# Mutating a minibinder against an archaeal phosphatase

A phenylalanine, the only aromatic residue of the site, sits in a loop just ahead of a short strand, with helices nearby. It belongs to our target, a HAD family phosphatase from a Candidatus Bathyarchaeota archaeon.

Target sequence: MSLKRVKAVIFDFDGTLVDTVRPLAEAWARAASMLGISIKPDEIEKYVGLAGPEISLKITGGDEAKAAELRRLKDQVYESEYVPRMRLFDDVKSSLSLLRNNGIKTGVASSQTSRRLKQYLLNLGILNMFDVLVGSDVVARRKPEPDVFLKAAELLRVKPEECFAIGDTCFDYESASKAGMRFILVSRRGNKCDGAEFIVGSLSEAVSIVIANSSNLKDSP

Starting minibinder, 64 residues: MTLEEFLEELKELREEAKNSDKPNSMIVKRFTLKGDDGTEHELLVYIEYNKDSKSFTEVEIEEV

This is the structural model for those sequences.
Amino acid sequence: MSLKRVKAVIFDFDGTLVDTVRPLAEAWARAASMLGISIKPDEIEKYVGLAGPEISLKITGGDEAKAAELRRLKDQVYESEYVPRMRLFDDVKSSLSLLRNNGIKTGVASSQTSRRLKQYLLNLGILNMFDVLVGSDVVARRKPEPDVFLKAAELLRVKPEECFAIGDTCFDYESASKAGMRFILVSRRGNKCDGAEFIVGSLSEAVSIVIANSSNLKDSP
Amino acid sequence: MTLEEFLEELKELREEAKNSDKPNSMIVKRFTLKGDDGTEHELLVYIEYNKDSKSFTEVEIEEV
């Protein structure tokens, strides 16, 4: 597989493109408190990267009715208090531009819903820098299952083995690995994933690896 | 792509959204359309189909 030309990069969103792991964990913790559930943001950070339904069931201990209410409250808190301060990591725009200049397609495969993902990318001014977006609501199985990455590759009309996936969690690694994609972990918080091929500290570093692997072997005209 | 190719892709995307196994299906995809004068237009297509209501709840094409 390492001999295939890389044609696309598929990014996770939260923690990869935007600095939202802590804000999300805080929004969940505050919403949980409104329902009388005491849980610290530090504990919730471990689940960020999973979709809202999974996180809410973990917080409520499997109580589906409370989980649904918790999700609604978390969304209200997150949207009103945290989303207005949402920021891209510093190297995102330059990294996306570099991929485009090298003819590499880009997509987002996120545990966010597609509607929210679209709105966030619009507000951040980078919606038009992606060829496809896939949220958790358009696939049967959520991360760490491979479905969002496979769907993104399908919409891009590329094979999984022609893709790099880039994410900041081991949920992303597991999802991309199951999809048959090469993976780069952007380790924002010092985290590691056993067996991950590439671990880097920044998106610019990740994209450099992609570009080094996107060229046909020194073929000149 | 040509306008004809784009319209065919749009038809296929609508069918994909309609045939998804999920209760609500949303597809977002960007296209580059070449106009008659050679001008390129970047279009973002946003399609949502709701299986409960059996209808497209959103079909948008935005130039970006």
């Amino acid at each position: 597989m390492s001999l295939k030309r890389v044609k696309a990069v598929i990014f996770d969103f939260d923690g990869t493109l935007v600095d939202t792991v802590r804000p999300l964990a805080e929004a969940w913790a505050r919403a949980a408190s409104m329902l009388g559930i005491s849980i610290k943001p530090d504990e919730i950070e471990k689940y960020v990267g999973l979709a809202g339904p999974e996180i809410s069931l973990k917080i409520t201990g499997g109580d589906e009715a409370k989980a649904a209410e918790l999700r609604r409250l978390k969304d209200q808190v997150y949207e009103s208090e945290y989303v207005p301060r949402m920021r891209l990591f510093d190297d995102v725009k330059s990294s996306l531009s570099l991929l485009r200049n090298n003819g590499i397609k880009t997509g987002v495969a996120s545990s966010q819903t597609s509607r929210r993902l679209k709105q966030y990318l619009l507000n951040l001014g980078i919606l038009n820098m992606f060829d496809v977006l896939v949220g958790s609501d358009v696939v049967a199985r959520r991360k760490p299952e491979p479905d969002v990455f496979l769907k993104a590759a399908e919409l891009l009309r590329v094979k999984p083995e022609e893709c790099f996936a880039i994410g900041d969690t081991c949920f992303d690694y597991e999802s991309a690995s199951k999809a048959g994609m090469r993976f780069i972990l952007v380790s924002r918080r010092g985290n590691k994933c056993d067996g991950a091929e590439f671990i880097v500290g920044s998106l610019s570093e990740a994209v450099s690896i992609v570009i080094a692997n996107s060229s046909n072997l020194k073929d000149s005209p | 792509m040509t306008l004809e190719e784009f319209l065919e892709e749009l038809k296929e995307l609508r069918e994909e959204a309609k045939n998804s196994d999920k209760p609500n299906s949303m597809i977002v995809k960007r296209f580059t359309l070449k106009g008659d004068d050679g001008t390129e237009h970047e279009l973002l297509v946003y399609i949502e189909y709701n299986k409960d209501s059996k209808s497209f709840t959103e079909v948008e094409i935005e130039e970006v």

Nothing here is measured in a lab: every structure and every outcome is a computed prediction. Each mutant is made from the working design, the best one so far, and compared with it.

## 1. K22I, I27L and V64L

These mutations alter binder loop residues Lys22 and Val64, along with Ile27 in the first strand. The starting design cannot be placed reliably on the target, so none has known contacts.

The mutant is predicted to keep about the same affinity. It too lacks a dependable placement, leaving no contacts to interpret, and the starting design stays.

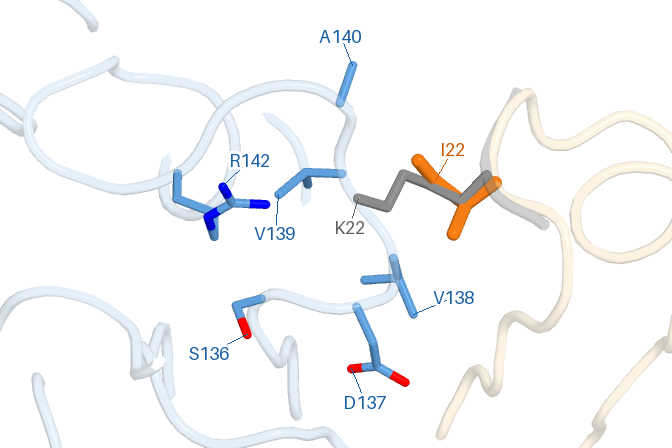
K22I near target Asp137, Val138 and Val139, with the old side chain in gray, the new one in orange and target residues in blue. In every panel, a dashed line is a polar contact in that particular model; a bond that most other predictions lack is treated as absent in the text.

## 2. V28Y

Val28, in the binder's first strand and also without known contacts, becomes tyrosine.

We'd expect this variant to bind more strongly, and it becomes the working design. The binder now has a defined position, with Tyr28 lying against target Leu127, Val132 and Leu133 and hydrogen bonding to the Leu127 backbone. Tyrosine plausibly suits this spot because its ring covers nonpolar surface while its hydroxyl can reach a polar partner.

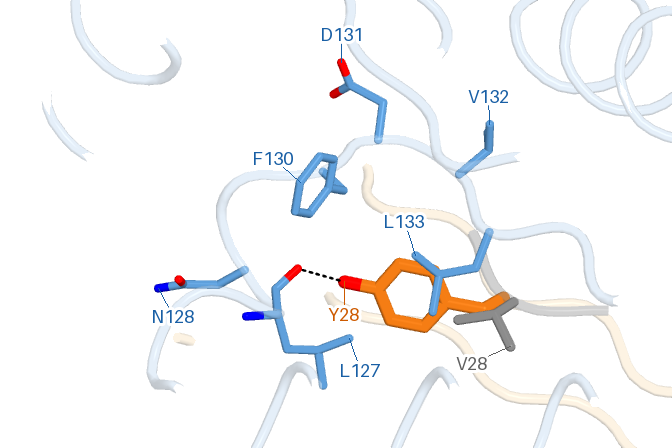
V28Y with target Leu127, Phe130, Val132 and Leu133.

## 3. E9R, E16L and E42D

Three binder glutamates change, each with a salt bridge to the target. In the helix, Glu9 pairs with Arg157 and Glu16 with Lys151, though Glu16 also sits near the like-charged Glu154. In the second strand, Glu42 pairs with Arg100.

The mutations render the binder less potent in the prediction and are dropped. Its position becomes uncertain. Reversing one charge, removing another and shortening a third side chain could each matter, and their effects cannot be separated.

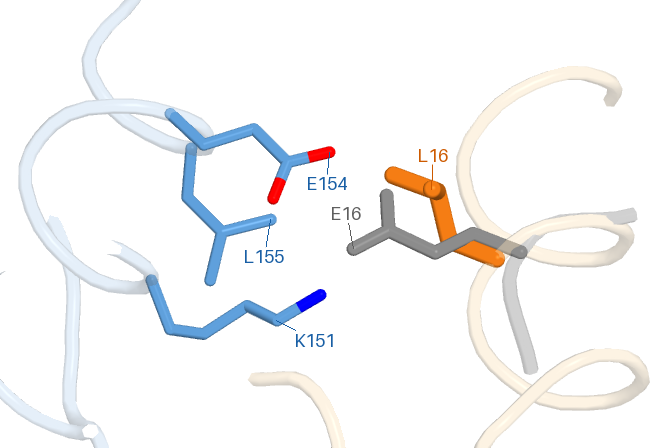
E16L beside target Lys151, Glu154 and Leu155.

## 4. K22N, M26Q and N50D

In the binder's loop, Lys22 rests on target Val138 and Val139 and hydrogen bonds to the Val139 backbone, while Met26 touches target Ser114. Asn50, in the second strand, has no lasting partner.

With these mutations, the binder is modelled to bind more loosely, so the working design stays. No reliable placement emerges. A more polar loop may fit less well, but none of the three changes is isolated.

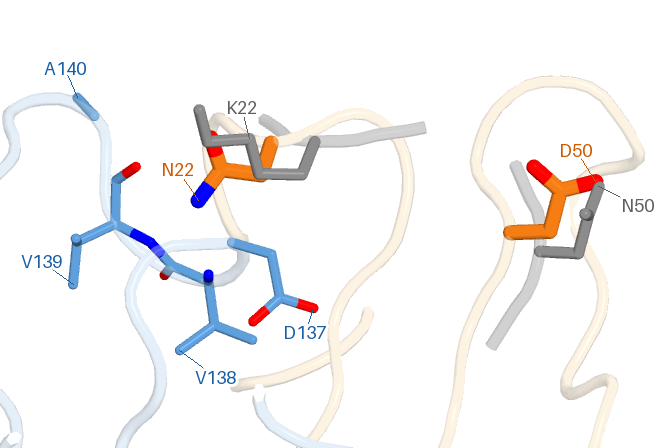
K22N and N50D, shown with target Asp137, Val138, Val139 and Ala140.

## 5. D21G

Binder loop residue Asp21, which only grazes target Ala140, loses its side chain.

D21G yields a binder predicted to grip just as firmly, and it is not kept. Gly21 brushes target Val138. Binder Ser25 and Met26 gain hydrogen bonds involving the backbone, with target Asp137 and Ser114 respectively, while Lys22 loses its Val138 contact and Val139 hydrogen bond and nears the like-charged Arg142. The loop seems to trade contacts without net benefit.

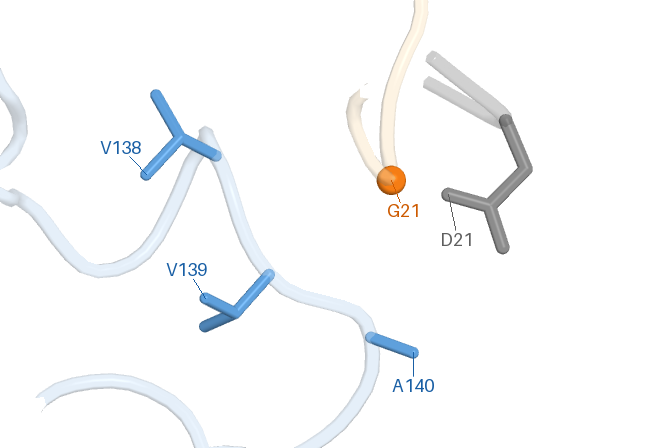
D21G next to target Val138, Val139 and Ala140.

## 6. K22Q, Y28T and E42Q

This mutant replaces binder Lys22, on target Val138 and Val139; Tyr28, on Leu127, Val132 and Leu133; and Glu42, paired with Arg100.

Predicted binding holds steady, and the working design is unchanged. Thr28 touches target Leu133 and hydrogen bonds to it backbone to backbone, as paired strands do. Gln22 extends to Ala140, Gln42 has no steady partner, and binder Val64 replaces Leu44 against target Asn128.

In this combination, then, both the ring and the Arg100 salt bridge are dispensable. Strand pairing may compensate, though the contacts do not explain why threonine manages this when the similarly shaped starting valine gives no clear placement.

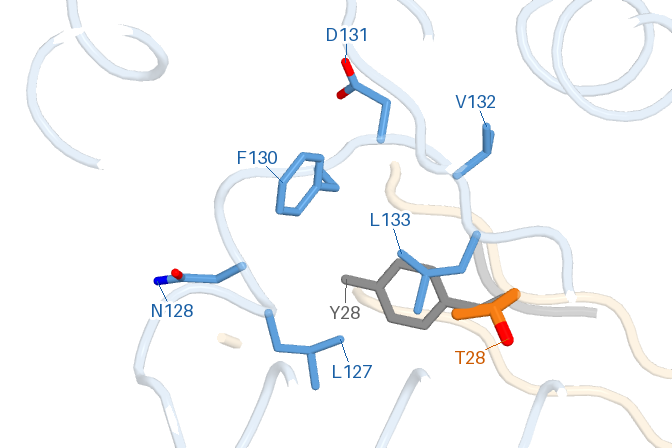
Y28T with target Leu127, Val132 and Leu133.

## 7. E9W

Binder Glu9, the helix residue paired with target Arg157, becomes tryptophan.

The E9W variant is predicted to lose affinity and is set aside. It cannot be docked with confidence. Losing the salt bridge is a likely cause, though the bulky ring may also interfere. The earlier mutant containing E9R fits the same reading.

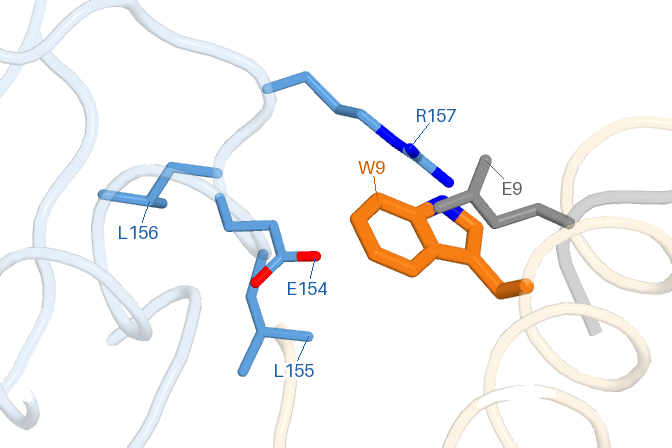
E9W laid onto the earlier design's pose, near target Leu155 and Arg157.

## 8. K22I

Binder Lys22 now changes alone, from a design in which it touches target Val138 and Val139 and hydrogen bonds to the latter's backbone.

We'd expect binding on par with the working design, which stays. Ile22 lies against Val138, Val139 and Ala140 without the hydrogen bond, and binder Glu16 gains a salt bridge to target Arg157. Position 22 apparently does not need its charge.

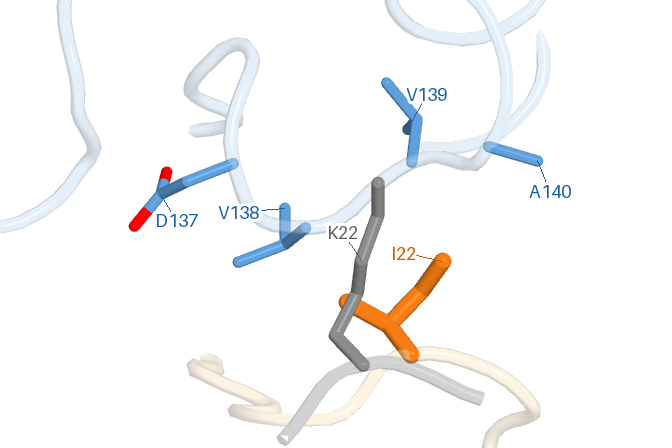
K22I against target Val138, Val139 and Ala140.

## 9. R30M

Arg30, in the binder's first strand, becomes methionine. The arginine forms a salt bridge and a backbone-to-backbone hydrogen bond with target Asp131, rests against Asp131 and Asn128, and hydrogen bonds to the backbones of Asn128 and Phe130. It also sits near the like-charged Arg100.

R30M renders the binder less potent in the model and is dropped. Its placement becomes unreliable. Methionine is long and flexible but lacks the charged, hydrogen-donating tip, which probably matters more than any relief from Arg100's repulsion.

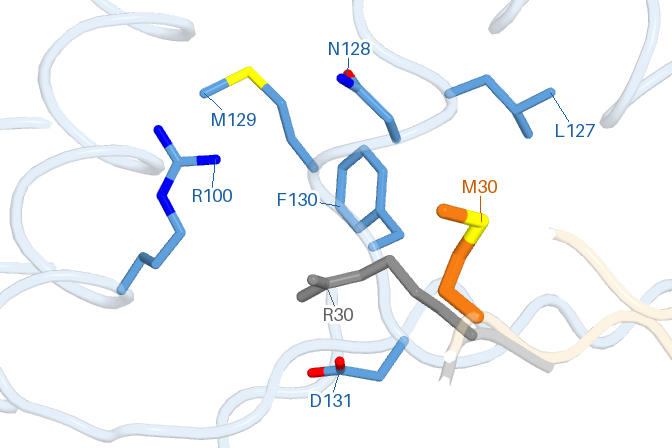
R30M among target Arg100, Asn128, Phe130 and Asp131.

## 10. L13Q, R30L and Y46F

Binder Leu13, in the helix, lightly touches target Leu155. Arg30 holds its network around target Asp131, and Tyr46, in the second strand, leans on target Lys118.

With all three replaced, the binder is predicted to bind far more loosely, and none is kept. No dependable complex is found. Leucine, like methionine, cannot supply arginine's polar contacts, which makes R30L a suspect, but the other mutations may contribute.

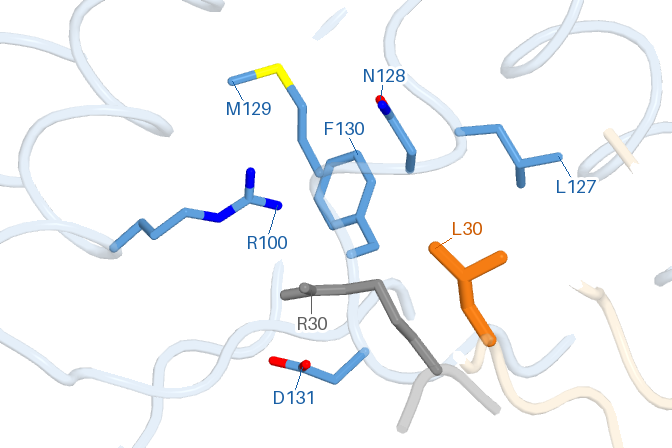
R30L with target Arg100, Asn128, Phe130 and Asp131.

## 11. E12K, S20V and N24D

Binder Glu12, in the helix, forms a salt bridge with target Arg157. In the loop, Ser20 has no steady contact and Asn24 just reaches target Asp137.

These mutations yield a binder predicted to grip far more firmly, and it becomes the working design. Val20 settles on target Val138, while Lys12 and Asp24 only skim Arg157 and Arg115 respectively. Binder Glu16 switches its salt bridge from Lys151 to Arg157, Ser25 bonds to the Asp137 backbone, and Lys22 loses its Val138 contact and Val139 hydrogen bond and approaches Arg142.

The new valine-to-valine contact is an appealing explanation, since it buries nonpolar surface, but the gain belongs to the trio.

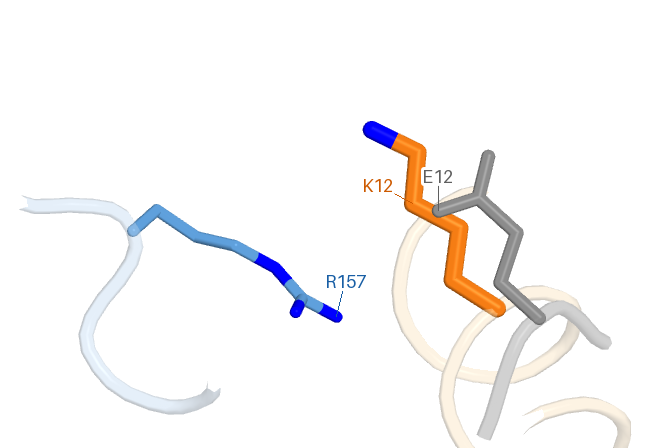
E12K beside target Arg157.

## 12. Y28P

Proline replaces binder Tyr28, which now hydrogen bonds to the backbones of target Leu127 and Phe130 and covers Leu127, Val132 and Leu133.

Computed binding deteriorates sharply, so tyrosine stays. The mutant has no trustworthy placement. Proline removes the aromatic ring and, having no backbone NH, is poorly suited to the strand pairing seen with threonine. It may also distort the binder's own strand.

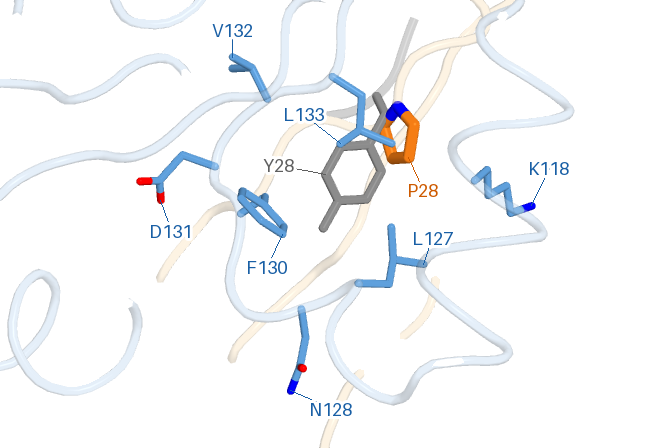
Y28P laid onto the earlier design's pose, near target Leu127, Phe130, Val132 and Leu133.

## 13. E16T, M26V and Y46F

Binder Glu16 pairs with target Arg157 but lies near Glu154. Met26 touches target Ser114 and Lys118, with a backbone hydrogen bond to Ser114, and Tyr46 rests on Lys118 and Leu127.

This variant is predicted to gain affinity and becomes the working design. Thr16 grazes Lys151 and Leu155, Val26 keeps the Ser114 bond and meets Arg115, and Phe46 retains tyrosine's partners. Binder Ile27 moves from target Leu155 to Val138, Ser25 loses its Asp137 backbone bond and close contact, and Lys12 approaches the like-charged Arg157.

Relieving repulsion from Glu154 may help, although no mutation is isolated. The hydroxyl at position 46 appears unnecessary here.

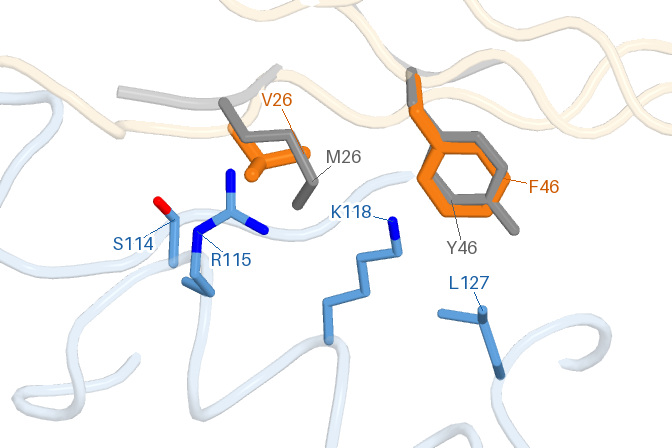
M26V and Y46F with target Ser114, Arg115, Lys118 and Leu127.

## 14. S25A, K29A and T39K

Binder loop residue Ser25 hydrogen bonds to target Asp137. Lys29, in the first strand, lies on target Val132 and bonds to the Leu155 backbone, close to Arg157. Thr39, in the second strand, has no regular partner.

We'd expect weaker binding from this mutant, and it is not kept. Ala25 only brushes Ser114, Asp137 and Val138, and Ala29 does the same to Asp131 and Val132. Lys39 finds no steady contact, and binder Tyr28 loses touch with Asp131. The alanines probably cost useful hydrogen bonds and packing.

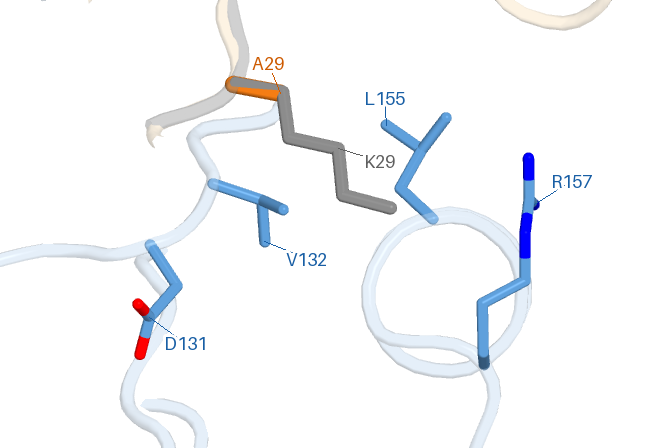
K29A near target Asp131, Val132, Leu155 and Arg157.

## 15. V20I, V26S and Y28L

Binder Val20 sits on target Val138, and Val26 touches Arg115 and bonds to Ser114. Tyr28 spans Leu127, Asp131, Val132 and Leu133, bonding to the Leu127 and Phe130 backbones.

The mutations render the binder far less potent in the prediction and are discarded. Its position is no longer well defined. Leucine lacks tyrosine's hydroxyl and serine offers less nonpolar surface than valine, but the loss cannot be assigned to one change.

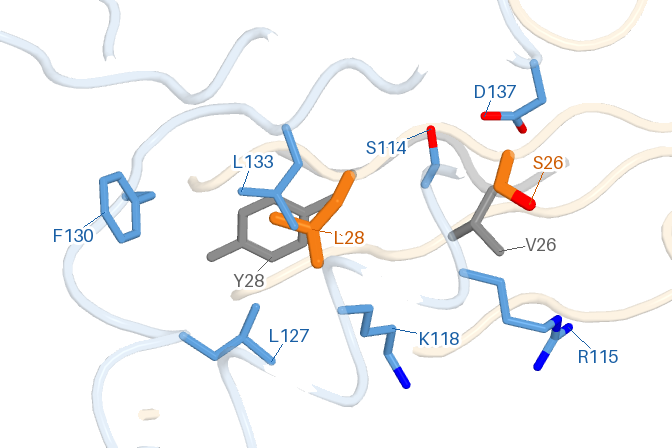
Y28L and V26S with target Ser114, Arg115, Leu127, Phe130 and Leu133.

## 16. V26Y, Y28S and F46D

This mutant replaces binder Val26, beside target Ser114 and Arg115; Tyr28, over Leu127 and Asp131 to Leu133; and Phe46, on Lys118 and Leu127.

With these changes, the binder is expected to bind far more loosely, and the working design stays. No convincing placement remains. Both rings covering Leu127 are gone, one replaced by a charge, and a bulky residue enters position 26. Any of these could contribute.

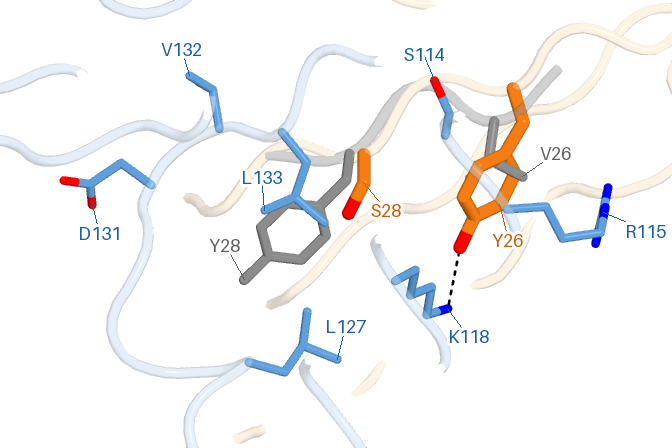
Y28S and V26Y with target Ser114, Arg115, Leu127, Val132 and Leu133.

## What this target wants

The best design is mutant 13, carrying E12K, E16T, S20V, N24D, M26V, V28Y and Y46F. It has a confidently modelled interface and is predicted to bind far better than the start.

Final sequence: MTLEEFLEELKKLRETAKNVDKPDSVIYKRFTLKGDDGTEHELLVFIEYNKDSKSFTEVEIEEV

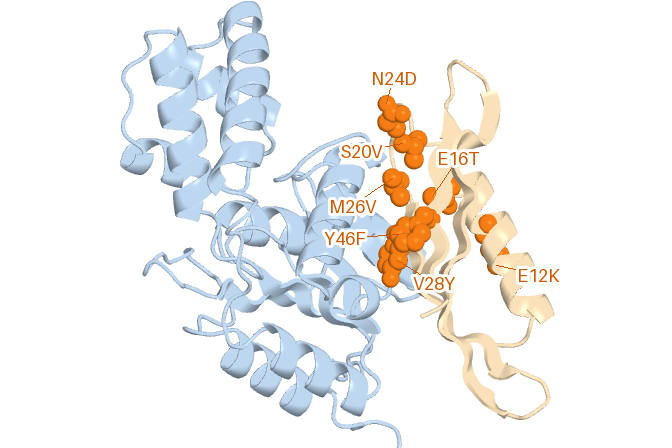
The whole final complex, with the target in pale blue, the binder in pale orange and side chains that differ from the start as orange spheres.

The predictions favor a binder whose first strand lies along target residues 127 to 133. Single mutations support tyrosine at binder position 28, covering nonpolar side chains and bonding to backbone, and arginine at 30, engaging target Asp131 and the loop before it. They likewise support glutamate at 9, facing target Arg157.

Evidence from combined mutations is less direct. It favors binder valines at 20 and 26, against target Val138 and Arg115, and an aromatic ring at 46, against Lys118 and Leu127. It also favors keeping the hydrogen-bonding Ser25 and Lys29. Binder positions 21 and 22 tolerate some change, and Glu42's salt bridge appears optional.

The changes predicted to be worth avoiding are proline at 28, nonpolar replacements for Arg30, tryptophan in place of Glu9, and combinations that strip the rings from both 28 and 46.